# A minibinder against a Sphingomonadaceae STAS/SEC14 domain protein

A methionine projects from a helix of the target, a STAS/SEC14 domain-containing protein from Sphingomonadaceae. With a neighboring valine and leucine it forms a hydrophobic patch, bordered by basic side chains and polar loop residues.

Target sequence: MMGAFDVSYDAGRRRVRIVVKGYLSPSEVSAFAATLNAAVRNAGSDFDGIVESLDFPVQTNEVADMLGMLGQGIMSRMTGRVAVVVASVLNKMQVDRTLANPRLRVFRTLAEAEHWLDTPTTEAT

Starting binder, 94 residues: NDDFDDDDLDPNEPLSDEQQALMAEMEPLMQGPNGEEVMDQFLDVLRGKAAKLPSGPAKRHAKRLKKLSPEEKKKMARRIKLYRRDHREMKAQQ

Co-folded model of the target and the binder:
Amino acid sequence: MMGAFDVSYDAGRRRVRIVVKGYLSPSEVSAFAATLNAAVRNAGSDFDGIVESLDFPVQTNEVADMLGMLGQGIMSRMTGRVAVVVASVLNKMQVDRTLANPRLRVFRTLAEAEHWLDTPTTEAT
Amino acid sequence: NDDFDDDDLDPNEPLSDEQQALMAEMEPLMQGPNGEEVMDQFLDVLRGKAAKLPSGPAKRHAKRLKKLSPEEKKKMARRIKLYRRDHREMKAQQ
């Protein structure tokens, strides 16, 4: 399965939306990183993220580490929460290994992830 | 009680790409209707305690697990235990 990504920023919700699919090469991770950084360049720090990875198999260790470093870098500049939607326990485990963060939470469905992000932090548990 | 000594494993050390691919091949069985039994069977193979290999698609994976080096078996067994824990947690959240 060839890799693909999409990044869009919803200014109204202050939420970056990421969709990843297939196997990414290291060069595709670099392109993804550039696209993501560009999408949030003017967002300040008060924004959330949602990652739709329902068709995103477990990546090679090199790519997973690159994605982890990218995620760590983005999350260090933002104060919001990141919801990651996964199709499998293996994907959750790879996220946990490479990007552990108290503002990041993993969900099985997009609806659960969106609900969590729509709920103010003082009410979310 | 668990027969593996997990204390000396680096908690952040990943499986090799080859072993991660094997986990991905096993996942449909581990998530299937007999997933808990399948996971226990794989762990018994890795521990060297399996009285007999599983049948069907699980047999092919069990043969591959049996051929792993002692160090690879230790890492794979820990990964399956973590998978089982997380599988139970995610299932309970639904």

The binder's first and fourth helices meet this patch, comprising target V89, L90 and M93, while a binder loop and the start of the first helix lie against target N61. All structures and binding effects here are model predictions, and experiments might disagree. Each candidate mutates the working design, the best binder so far.

## 1. E27→L/D86→Q

This candidate underperforms the starting binder in silico by a wide margin, and no reliable pose emerges. Binder E27 hydrogen-bonds to target S88 and the backbone of V89 and L90, which a leucine side chain cannot do. Binder D86 forms a salt bridge with target K92, which neutral glutamine forfeits. Either loss could matter.

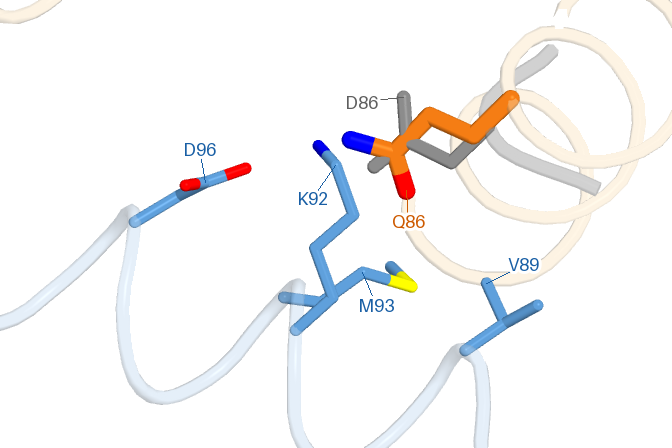
D86→Q is overlaid on the earlier pose near target K92 and D96, with the old side chain gray, the new one orange and target residues blue. Each close-up shows one of several predicted models, with close polar atoms joined by dashes; the text counts only contacts that most of the models share.

## 2. P14→D/M90→Q

In silico, the pair falls far short of the working design and cannot be placed with confidence. Binder P14 rests against target N61 and R97, and binder M90 against target V89, K92 and R108. Both replacements are more polar, which may spoil that packing.

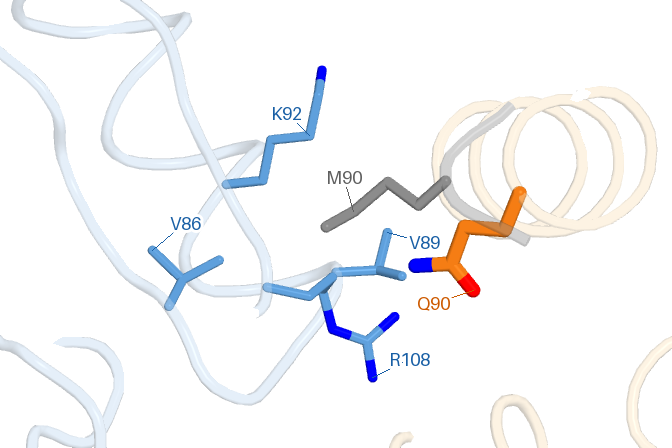
M90→Q is superimposed on the earlier pose beside target V89, K92 and R108.

## 3. Q20→N/Q93→R

These mutations underperform severely in silico, leaving the binding mode uncertain. Binder Q20 lies against target V58, which the shorter asparagine may not reach. Binder Q93 only grazes target E112, and any attraction arginine might have for that acid does not rescue the candidate.

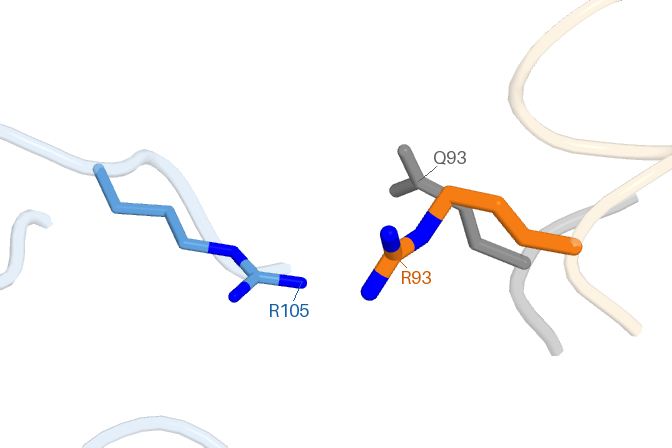
Q93→R is mapped onto the earlier pose near target R105.

## 4. S16→Q/M90→Y

The result is a large drop in silico, with no dependable pose. Binder S16 has little contact with target N61, so suspicion leans toward binder position 90. A rigid tyrosine ring may fit poorly where flexible methionine settles among target V89, K92 and R108.

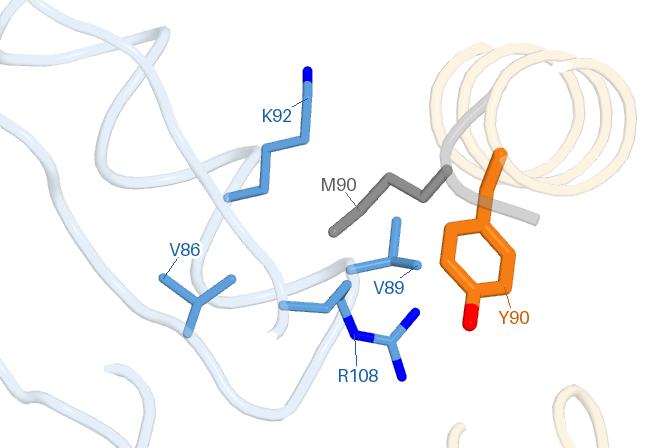
M90→Y is overlaid on the earlier pose beside target V89, K92 and R108.

## 5. E27→W/Q93→N

The working design far outperforms this candidate in silico, and the complex is left undefined. Tryptophan adds bulk and removes the carboxylate that binder E27 offers to target S88 and the adjoining backbone. That seems costlier than shortening the peripheral binder Q93.

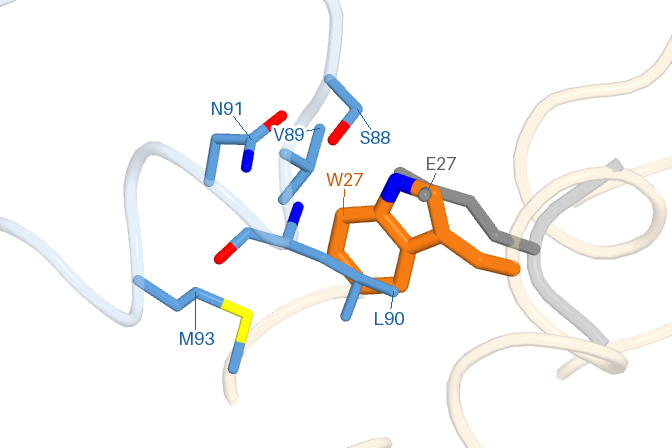
E27→W is superimposed on the earlier pose against target S88, V89 and L90.

## 6. R79→K/Y83→W

This candidate outperforms the working design in silico. Binder W83 covers target V89, L90 and M93, as tyrosine did, and its larger ring system plausibly buries the patch more fully. Binder K79 only brushes target M93, where arginine packed against it. Although neither mutation can be credited alone, both are carried forward in the new working design.

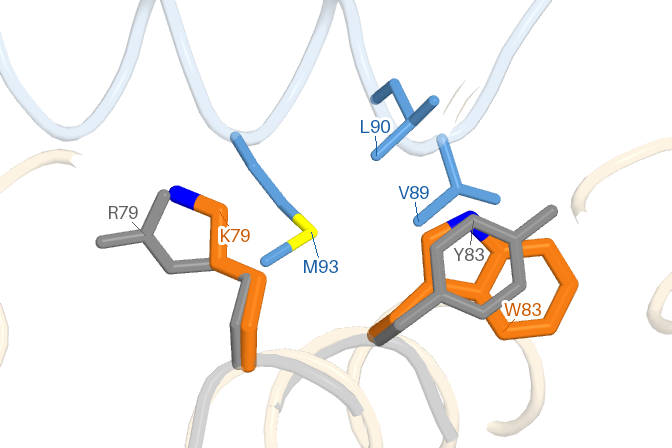
Y83→W and R79→K are shown with target V89, L90 and M93.

## 7. D17→H/H87→L

Against the updated working design, the pair underperforms heavily in silico and finds no convincing pose. Binder D17 sits against target T60 and N61, hydrogen-bonding to both the side chain and backbone of N61. Histidine may not reproduce that geometry. Leucine looks chemically reasonable for binder H87's contact with target V89, but its own effect is unknown.

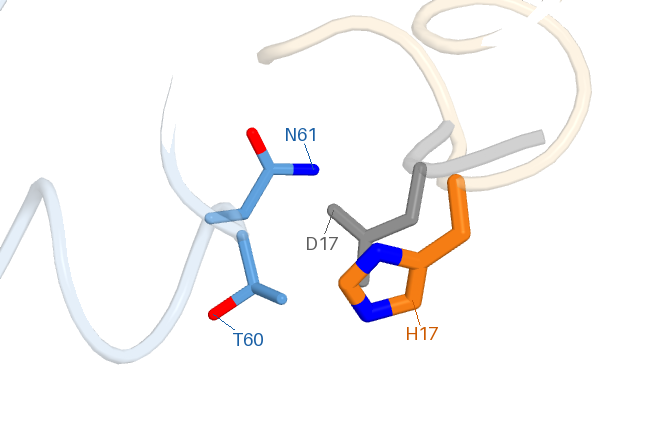
D17→H is overlaid on the earlier pose next to target T60 and N61.

## 8. N12→D/L15→Y

The candidate underperforms in silico. Binder Y15 retains leucine's backbone hydrogen bond to target N61, and binder D12, like the asparagine, only skims target R97. Binder E27 even gains packing against target S88. These contacts do not explain the decline.

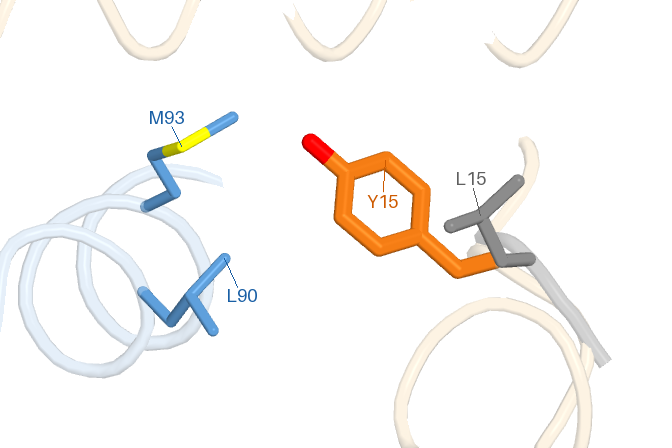
L15→Y is shown with target L90 and M93.

## 9. D17→P/A24→G

Performance in silico falls steeply, and the binder's placement becomes unreliable. Proline cannot supply the side-chain hydrogen bonding of binder D17 at target N61. Binder A24 makes little contact with target L90, but glycine there could loosen the first helix.

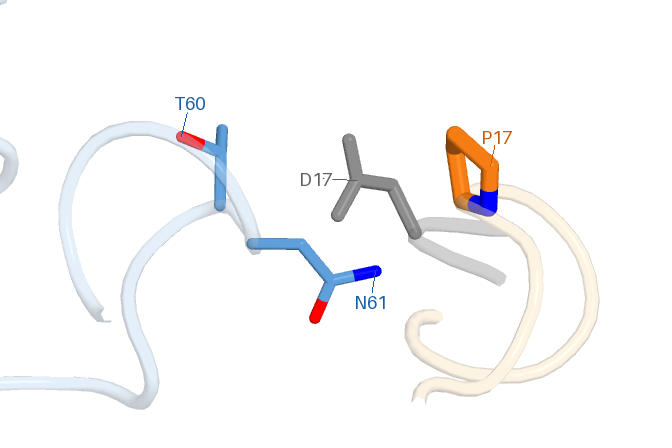
D17→P is mapped onto the earlier pose beside target T60 and N61.

## 10. N12→E/E27→W

This combination greatly underperforms in silico, without a trustworthy pose. Binder N12 is only marginally in contact with target R97. Tryptophan at binder position 27 has now fared badly with two different partners, suggesting that the glutamate's hydrogen bonds around target S88 are hard to replace.

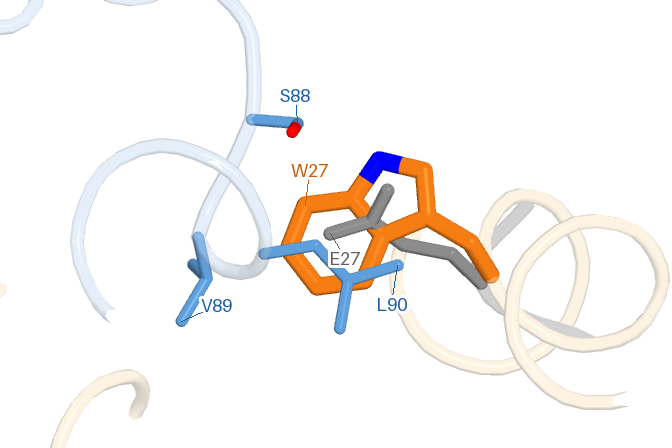
E27→W is overlaid on the earlier pose with target S88, V89 and L90.

## 11. N12→D/A24→F

In silico the candidate trails far behind, and its pose is unresolved. N12→D was compatible with a defined complex in candidate 8, so phenylalanine is the likelier cause. Binder A24 just reaches target L90, and there may be no room for a ring.

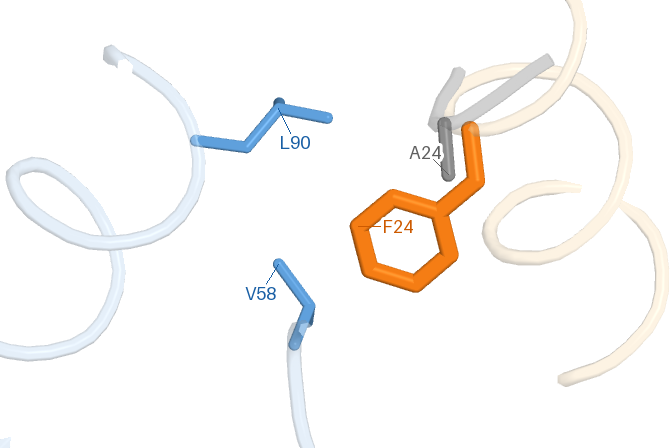
A24→F is superimposed on the earlier pose near target V58 and L90.

## 12. L15→Y/M90→W

Together these underperform sharply in silico and yield no credible complex. L15→Y also retained a pose in candidate 8, which points toward binder position 90. Like tyrosine, tryptophan may be too bulky and rigid for methionine's place against target V89, K92 and R108.

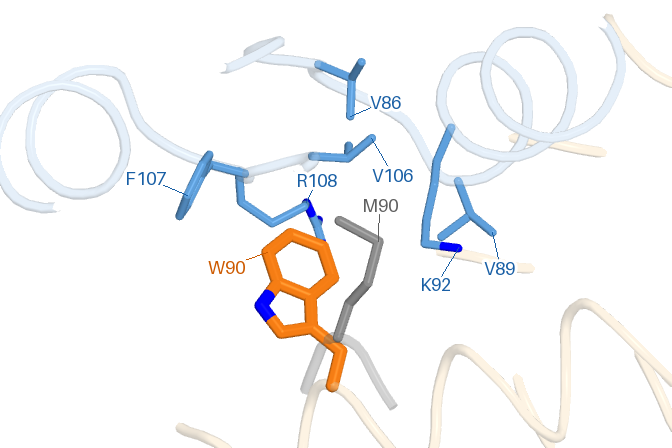
M90→W is overlaid on the earlier pose among target V89, K92, V106 and R108.

## 13. S16→D/E27→R

A large loss in silico follows, with no secure pose. Binder S16 lies at the fringe of target N61. Arginine at binder position 27 reverses the charge and presents hydrogen-bond donors where the backbone amides of target V89 and L90 presumably need an acceptor.

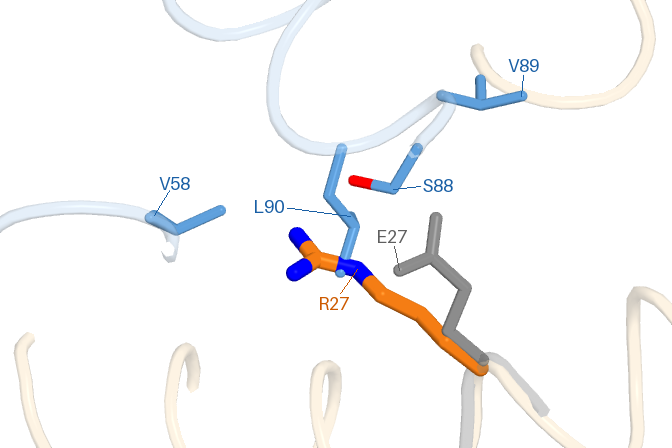
E27→R is mapped onto the earlier pose beside target S88, V89 and L90.

## 14. A24→G/E27→T

The candidate substantially underperforms in silico, and its docking is uncertain. Threonine can hydrogen-bond, but is probably too short to reach target S88, V89 and L90 as binder E27 does. Glycine in place of binder A24 may also destabilize the supporting helix.

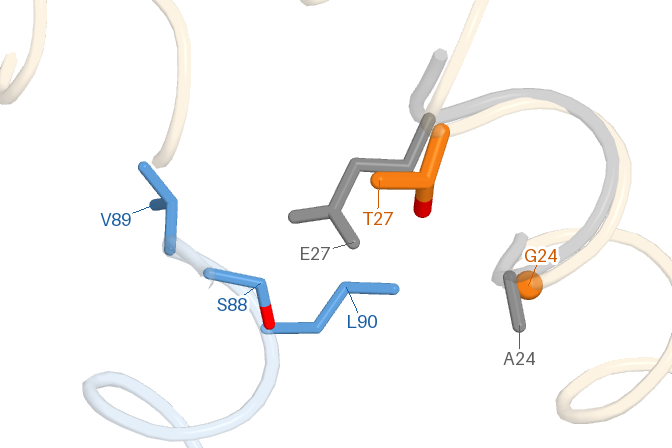
E27→T and A24→G are overlaid on the earlier pose near target S88, V89 and L90.

## 15. P14→F/Q20→R

This pair is far outperformed by the working design in silico. Binder F14 keeps proline's contacts with target N61 and R97. Binder R20 still lies against target V58 and adds a hydrogen bond to the backbone of target Q59, while binder L82 gains contact with target M93. The contacts leave the loss unexplained, a reminder that added interactions need not improve a design.

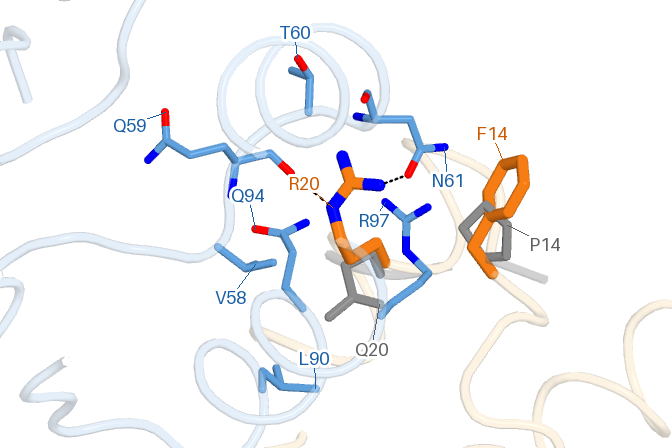
Q20→R and P14→F are shown with target V58, Q59, N61 and R97.

## 16. N12→W/D86→E

The mutations underperform badly in silico, and the binder shifts on the target. Binder position 12 leaves the edge of target R97, and its tryptophan lies against target K92, V106 and R108. Binder E86 meets target L90, without aspartate's salt bridge to K92. The new ring may favor a different, poorer arrangement, though the longer acid could also contribute.

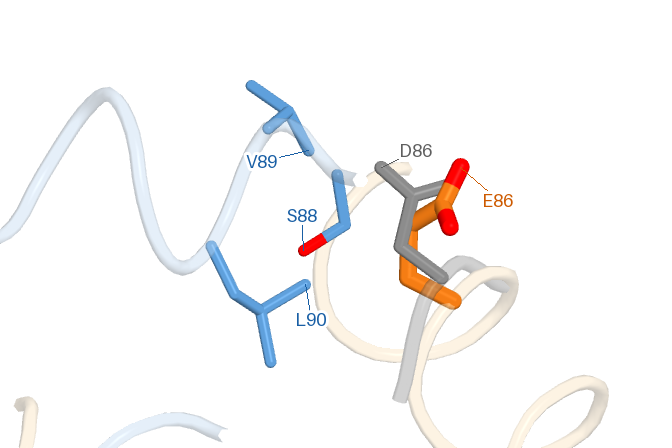
D86→E is shown near target S88, V89 and L90, with the old binder superimposed on the new pose.

## 17. M30→F/D86→V

In silico, this candidate outperforms the working design. Binder D86 paired with target K92 but also lay close to the like-charged target D96. Valine gives up the salt bridge, removes that likely repulsion and packs against target V89, K92 and M93. Binder L82 also gains contact with target M93.

Neither methionine nor phenylalanine at binder position 30 touches the target consistently. Valine therefore offers the more direct explanation, although F30 could help through the binder's own fold. Both mutations are kept.

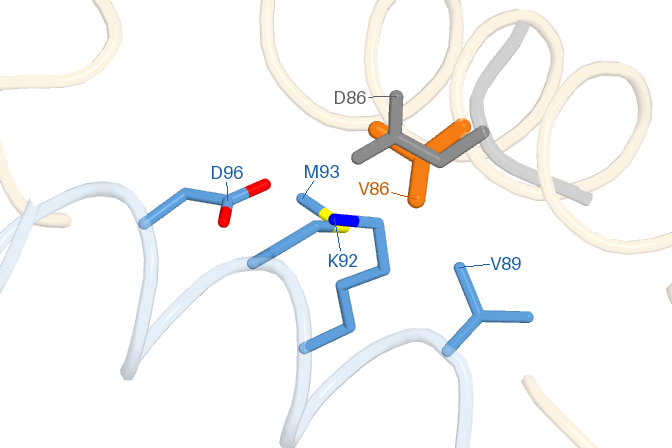
D86→V is shown with target V89, K92, M93 and D96.

## The resulting design

Candidate 17 is the best overall, carrying M30→F/R79→K/Y83→W/D86→V. It far outperforms the starting binder in silico, and its interface is predicted with confidence.

Final sequence: NDDFDDDDLDPNEPLSDEQQALMAEMEPLFQGPNGEEVMDQFLDVLRGKAAKLPSGPAKRHAKRLKKLSPEEKKKMARKIKLWRRVHREMKAQQ

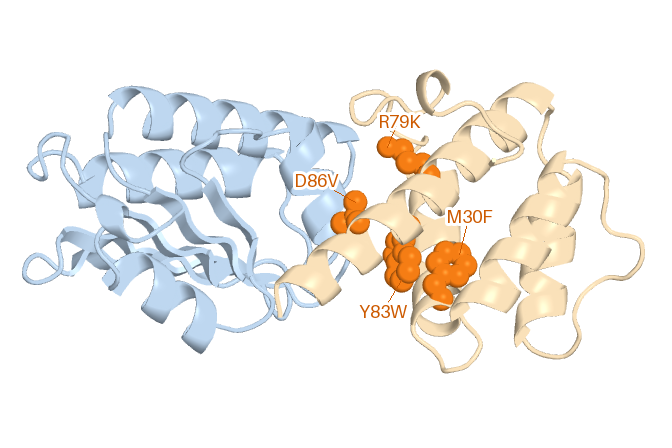
The whole final complex shows the target in pale blue and the binder in pale orange, with side chains that differ from the start as orange spheres.

## What the predictions favor

The predictions favor nonpolar cover over target V89, L90 and M93. The binder supplies it with a large aromatic at position 83 and a compact hydrophobe at 86, supported by M23, L82 and H87. Flexible binder M90 spans target V89, K92 and R108. The salt bridge to target K92 appears dispensable when valine packs in its place.

Polar groups are favored at the edges of the patch. Binder E27 provides a long acidic side chain for target S88 and the backbone of V89 and L90. Binder D17 provides a short one for target N61, aided by the backbone of binder L15. Binder P14 rests on target N61 and R97, and binder Q20 on target V58.

The predictions discourage replacing binder D17 or E27, placing glycine or a bulky ring at binder position 24, and exchanging binder M90 for glutamine or an aromatic. Because every mutation came with a partner, these preferences remain inferences, best supported at binder positions 27 and 90, where varied replacements repeatedly accompany the loss of a reliable pose.